User: The target is a Rieske (2Fe-2S) protein from the TACK group.

Target sequence: MSDSEGYIPLIDEEELEEGKMKAIRVEGKPVLFIKQNGKIYVIDDRCPHMGCKFSGGSLDGNAIICPCHEWRFSLESGEYEEDSNYVLITYPFKVVGGKIWIKLEEDF

Starting minibinder: NEVFAALRRALDAGVEFEARRSSSGLSLRFSIGDARFKIFRERGRILVDYASERMRFPGRMRFIVHDPALRRRLLRRLEEAAQ

Model: All structures and binding effects discussed here are predicted by computation, not measured.

User: What happens with R60Y and I64Y in the binder?

Model: The mutant underperforms in silico by a wide margin. In the loop, Tyr60 still rests on the target's Ile89 and Phe108 but loses the arginine's salt bridge to Glu105. On strand 5, Tyr64 keeps the isoleucine's contacts with target Glu79, Asn85 and Val87. Tyrosine may fit poorly at either site, but the two effects cannot be separated.

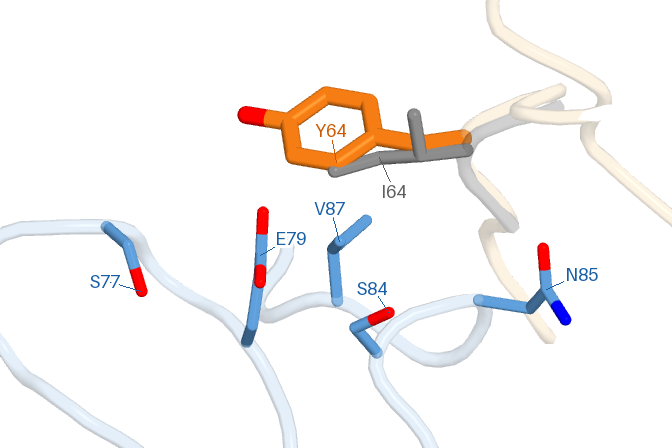
I64Y near target Glu79, Asn85 and Val87, with the old side chain gray, the new one orange and target residues blue. In every panel, a dashed line is a polar contact in that particular model; a bond that most other predictions lack is treated as absent in the text.

User: What about R62L?

Model: Predicted binding is sharply reduced, and no reliable complex emerges. Arg62, on strand 5, pairs its backbone with target Val87, lies against Val87 and Ile89, and forms a salt bridge with Glu105. Leucine offers a greasy surface but no charge, so the arginine's reach and charged tip probably matter.

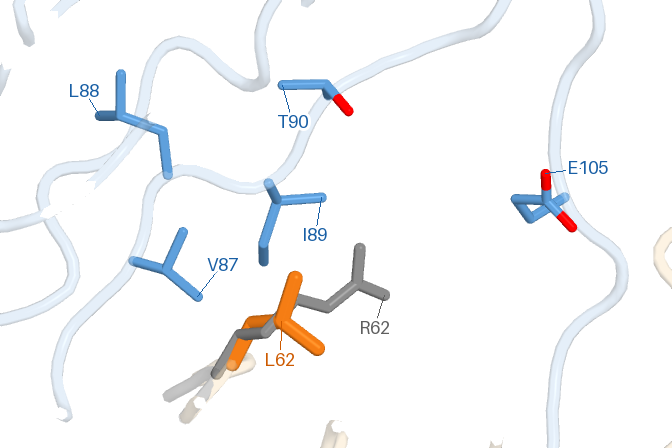
R62L beside target Val87, Ile89 and Glu105.

User: And R60I with F63Y?

Model: The predicted effect is strongly negative. Isoleucine cannot form Arg60's bridge to target Glu105, and tyrosine adds a hydroxyl to the ring that sits against target Asn85 and Tyr86. The binder's placement is too uncertain to show which change is responsible.

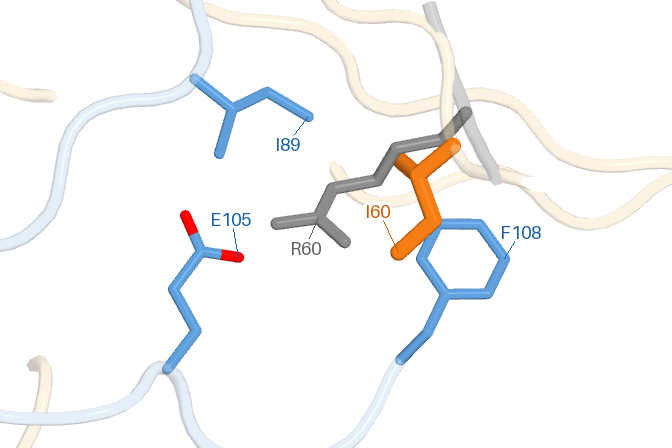
R60I with target Ile89, Glu105 and Phe108.

User: How does H66V fare?

Model: It is predicted to be highly deleterious. His66, in the loop after strand 5, hydrogen-bonds to the side chain and backbone of target Ser84 and leans on Asn85. Valine only grazes Asn85, and a new contact between binder Met61 and target Tyr86 does not compensate. This site seems to need a polar partner for Ser84.

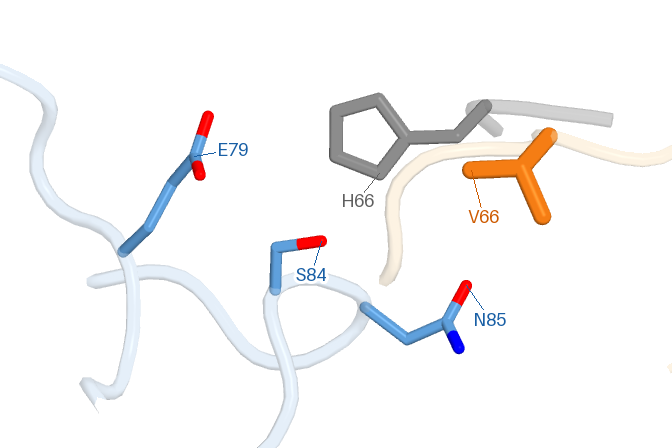
H66V next to target Glu79, Ser84 and Asn85.

User: What do F4W and Y50F do?

Model: Together they underperform in silico. On helix 1, Trp4 meets target Asn85 just as the phenylalanine does, while position 50 on strand 4 only skims target Phe108 with either ring. The contacts do not explain the drop.

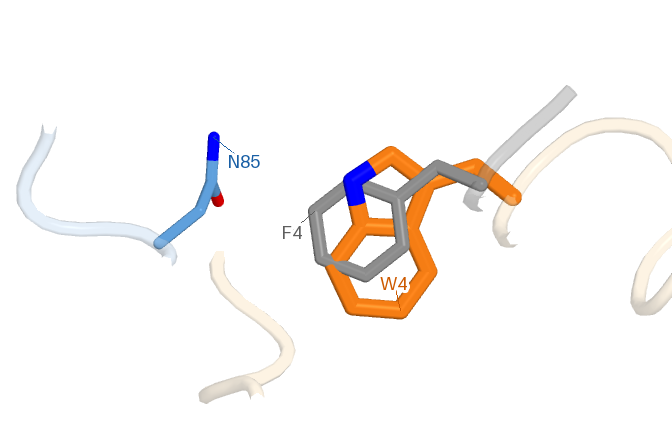
F4W alongside target Asn85.

User: What comes of A51R?

Model: Predicted binding is essentially unchanged. Ala51, on strand 4, touches target Phe108. Arginine keeps that contact and adds a hydrogen bond to its backbone, while binder Arg56 settles against target Met50. Ordering a flexible side chain may cost about what the bond gains. The mutation is not kept.

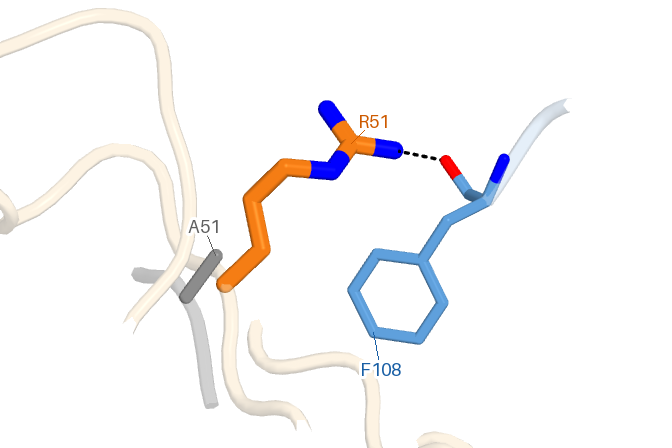
R51 replacing alanine in A51R, beside target Phe108.

User: And M61T?

Model: The mutant outperforms the parent sequence in silico. Met61, on strand 5, only brushes the target's Pro48, His49 and Tyr86. Threonine nestles against Pro48 and Tyr86 and hydrogen-bonds to the Pro48 backbone. Its short, branched side chain suits a strand and probably holds the hydroxyl where it can be used. This becomes the parent sequence.

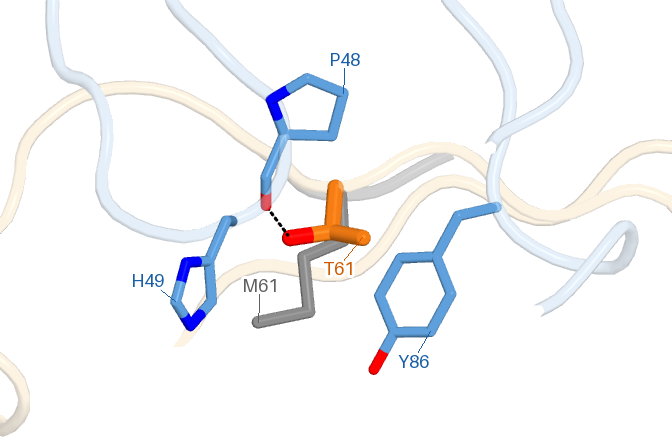
M61T among target Pro48, His49 and Tyr86.

User: What happens when R60P and I64V are added?

Model: The predicted effect is positive, and both join Thr61 in the parent sequence. Pro60 keeps target Phe108 but gives up Ile89 and the Glu105 bridge, so that bridge is evidently dispensable here. Val64 leaves target Glu79, stays on Val87, and adds packing and another hydrogen bond with Asn85.

Elsewhere, binder Ser27, Arg29 and Lys38 gain polar bonds to target Glu106, while binder Arg36 loses one to the Phe108 backbone. A stiffer loop and a smaller strand residue may seat the binder better, though neither can be credited alone.

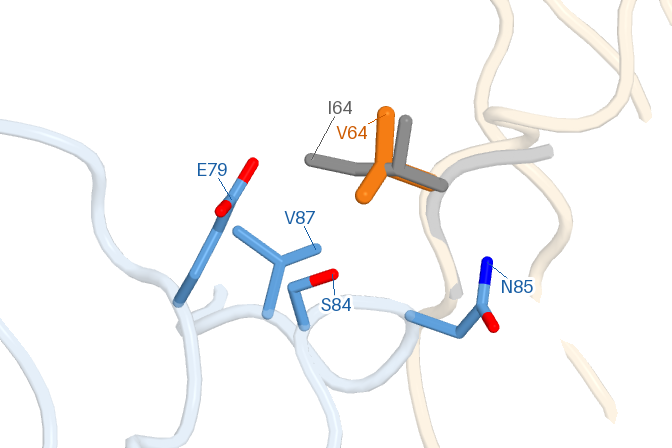
I64V with target Glu79, Ser84, Asn85 and Val87.

User: How about K38G with D49E?

Model: Predicted binding is greatly reduced. Lys38, on strand 3, forms a salt bridge with target Glu106 and covers Phe108. Glycine retains almost none of this, and binder Ser22 and Ser27 also let go of Glu106. On strand 4, Glu49 sits near the like-charged target Glu105, as the aspartate does. Losing the lysine is the likelier cause, and glycine may also loosen the strand, but neither mutation is tested alone.

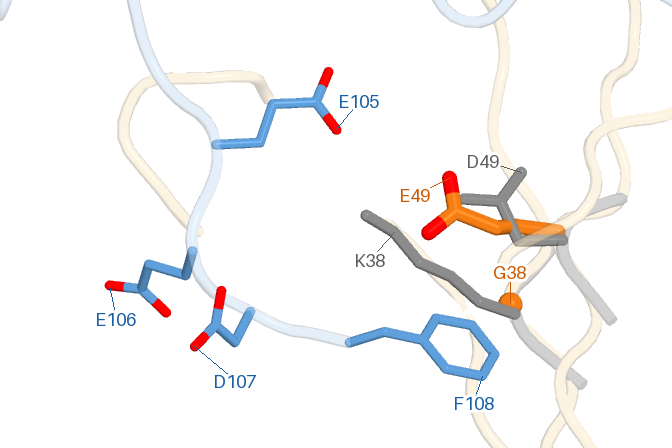
K38G and D49E facing target Glu105, Glu106, Asp107 and Phe108.

User: What is the effect of R20S and F57G?

Model: The pair is predicted to be deleterious. Position 20, on strand 1, hardly reaches the target either way. Phe57, in a loop, covers target Pro48, Met50 and Gly51, whereas glycine makes no lasting contact. Nearby, binder Arg56 leaves target Met50 and binder Gly59 loses its bond to target Arg46. Uncovering this nonpolar patch plausibly accounts for the decline.

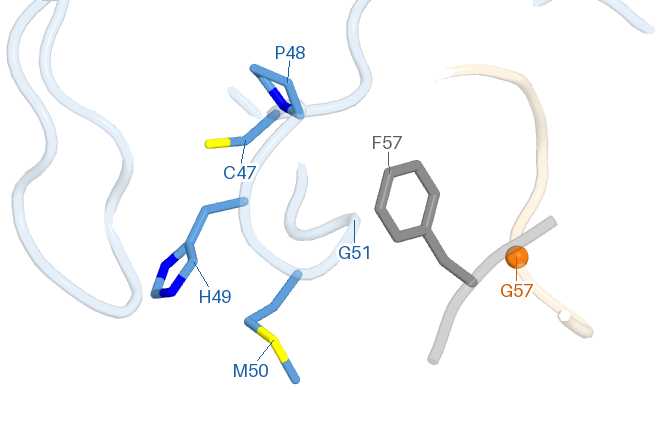
F57G by target Pro48, Met50 and Gly51.

User: And F57S with F63Y?

Model: This mutant underperforms in silico. Ser57 trades the ring's packing for a hydrogen bond to target Arg46. Tyr63 stays against target Asn85 and Tyr86, while binder Ser27 and Lys38 lose their bonds to target Glu106. The result fits a preference for a large nonpolar residue at 57, although Tyr63 may contribute.

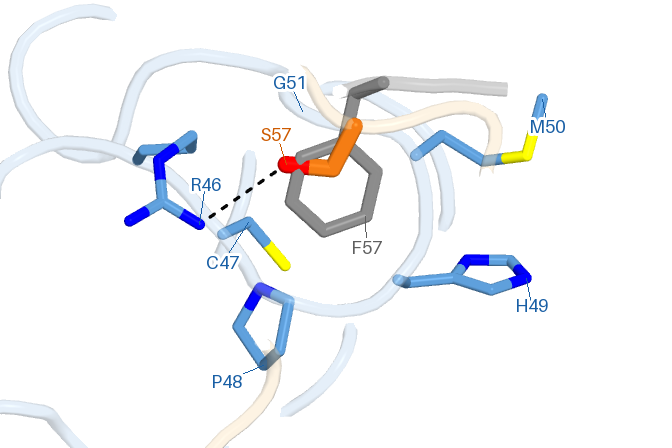
F57S near target Arg46, Pro48, Met50 and Gly51.

User: What about S23F and R29I?

Model: The predicted effect is negative. In its loop, Ser23 makes a backbone hydrogen bond to target Lys103, while Phe23 lies on target Glu5 and Gly6 instead. On strand 2, Ile29 loses the arginine's bonds to target Glu106 and Asp107, and binder Ser22 and Ser27 release Glu106 too. Nonpolar side chains seem a poor match for this acidic tail.

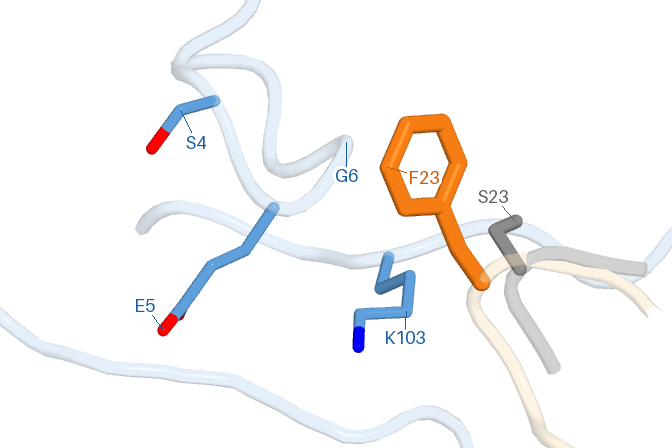
S23F with target Ser4, Glu5, Gly6 and Lys103.

User: How do S27N and Y50F compare with the parent sequence?

Model: They are predicted to be about neutral and are not carried forward. Asn27, on strand 2, loses the serine's bond to target Glu106, and Phe50 remains peripheral. Binder Ser22 and Arg29 also lose bonds, but binder Lys38 gains a bridge to target Glu105, and binder Ser23 and Arg36 bond to the target's backbone. The tail apparently accepts alternative polar arrangements. The result also hints that F4W caused the earlier drop with Y50F.

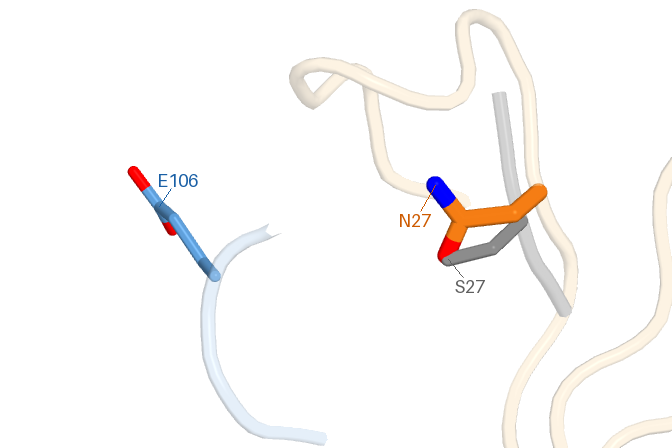
S27N beside target Glu106.

User: What does R62A do?

Model: The mutant badly underperforms in silico, with no dependable binding arrangement. Alanine can neither cover target Val87 and Ile89 nor reach Glu105. Leucine also fares poorly here, which suggests that backbone pairing and nonpolar bulk are not enough without the long, charged side chain.

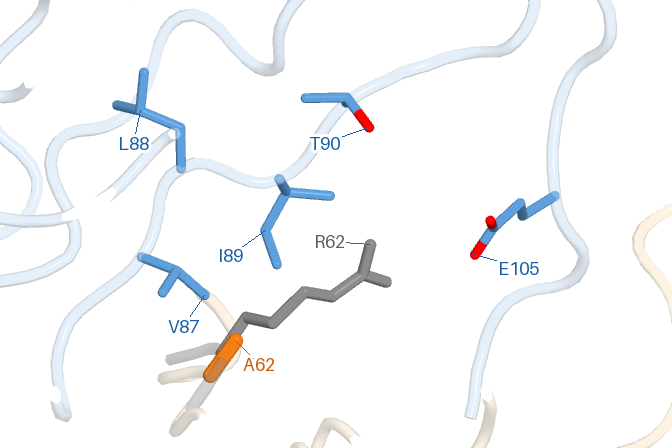
R62A opposite target Val87, Ile89 and Glu105.

User: And R43M with F63Y?

Model: Predicted binding is reduced. Met43, in a loop, loses the arginine's hydrogen bond to target Thr90. Tyr63 keeps the ring's contacts, but its binder neighbors Thr61 and Val64 each lose a bond, to target Pro48 and Asn85 respectively. The hydroxyl may disturb the strand's seating. All mutants containing F63Y do worse, though each carries a second mutation.

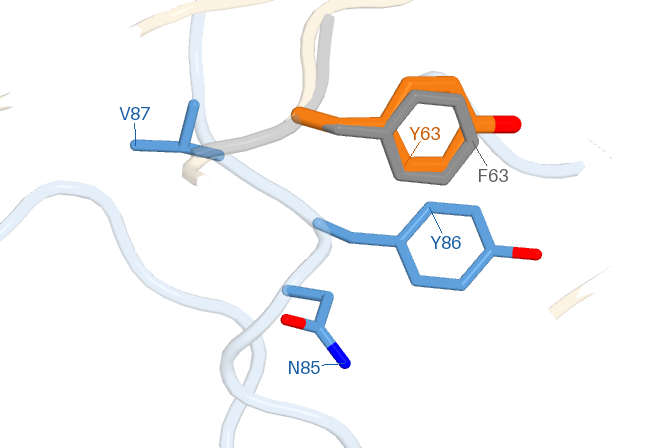
F63Y against target Asn85, Tyr86 and Val87.

User: What about F63Q alone?

Model: It is predicted to be strongly deleterious. Glutamine still touches target Asn85 and Tyr86, but binder Phe4 leaves Asn85, and binder Ser27 and Lys38 lose their bonds to target Glu106. The rigid, nonpolar ring probably supports the surrounding interface in a way a flexible amide cannot.

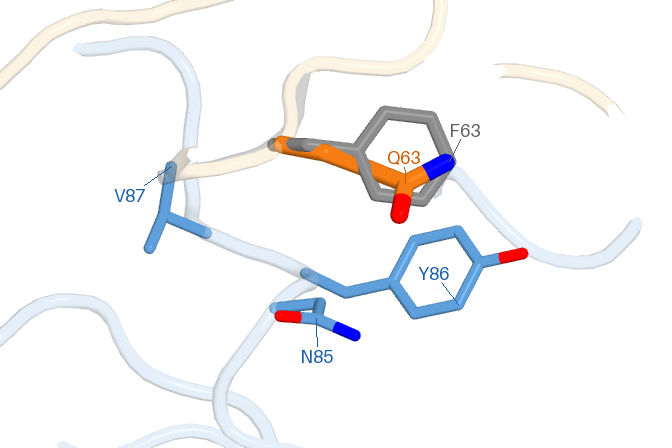
F63Q next to target Asn85, Tyr86 and Val87.

User: How do R45I and H66E fare?

Model: Their predicted effect is negative. On strand 4, Ile45 loses the arginine's bond to the backbone of target Ser77. His66 in this parent sequence bonds to target Glu79 as well as Ser84. Glutamate keeps one bond to Ser84 but puts a negative charge beside Glu79. Repulsion and the lost bonds could both contribute.

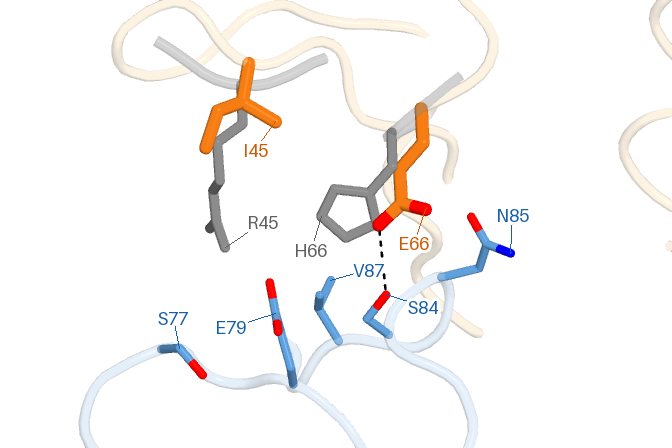
H66E and R45I near target Ser77, Glu79, Ser84 and Asn85.

User: Which design is best overall?

Model: The one carrying R60P, M61T and I64V. It far outperforms the starting design in silico, and its interface is predicted with confidence.

Final sequence: NEVFAALRRALDAGVEFEARRSSSGLSLRFSIGDARFKIFRERGRILVDYASERMRFPGPTRFVVHDPALRRRLLRRLEEAAQ

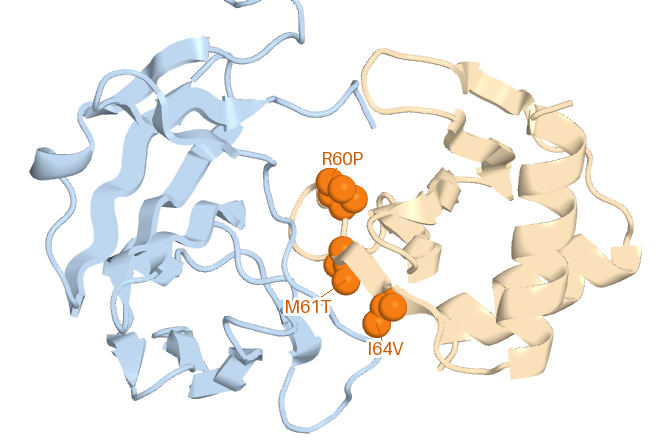
The final complex, with the target pale blue, the binder pale orange and the side chains that differ from the start as orange spheres.

User: What does this target want from a binder?

Model: The predictions favor a strand whose backbone pairs with the target's Asn85 and Val87. Along it, the binder does best with a small hydroxyl-bearing threonine at 61 for target Pro48, arginine at 62 for Ile89 and Glu105, and phenylalanine at 63 against Asn85 and Tyr86. Compact Val64 is favored together with Pro60, and His66 supplies hydrogen bonds to target Ser84 and Glu79.

On the flanks, mostly judging from paired mutations, they favor a large nonpolar ring at binder position 57 over target Pro48 and Met50, and basic residues at binder positions 29 and 38 facing the acidic tail. They argue against shortening or neutralizing Arg62, making 63 polar, placing a greasy or acidic residue at 66, shrinking 57, and stripping positive charge from around target Glu106.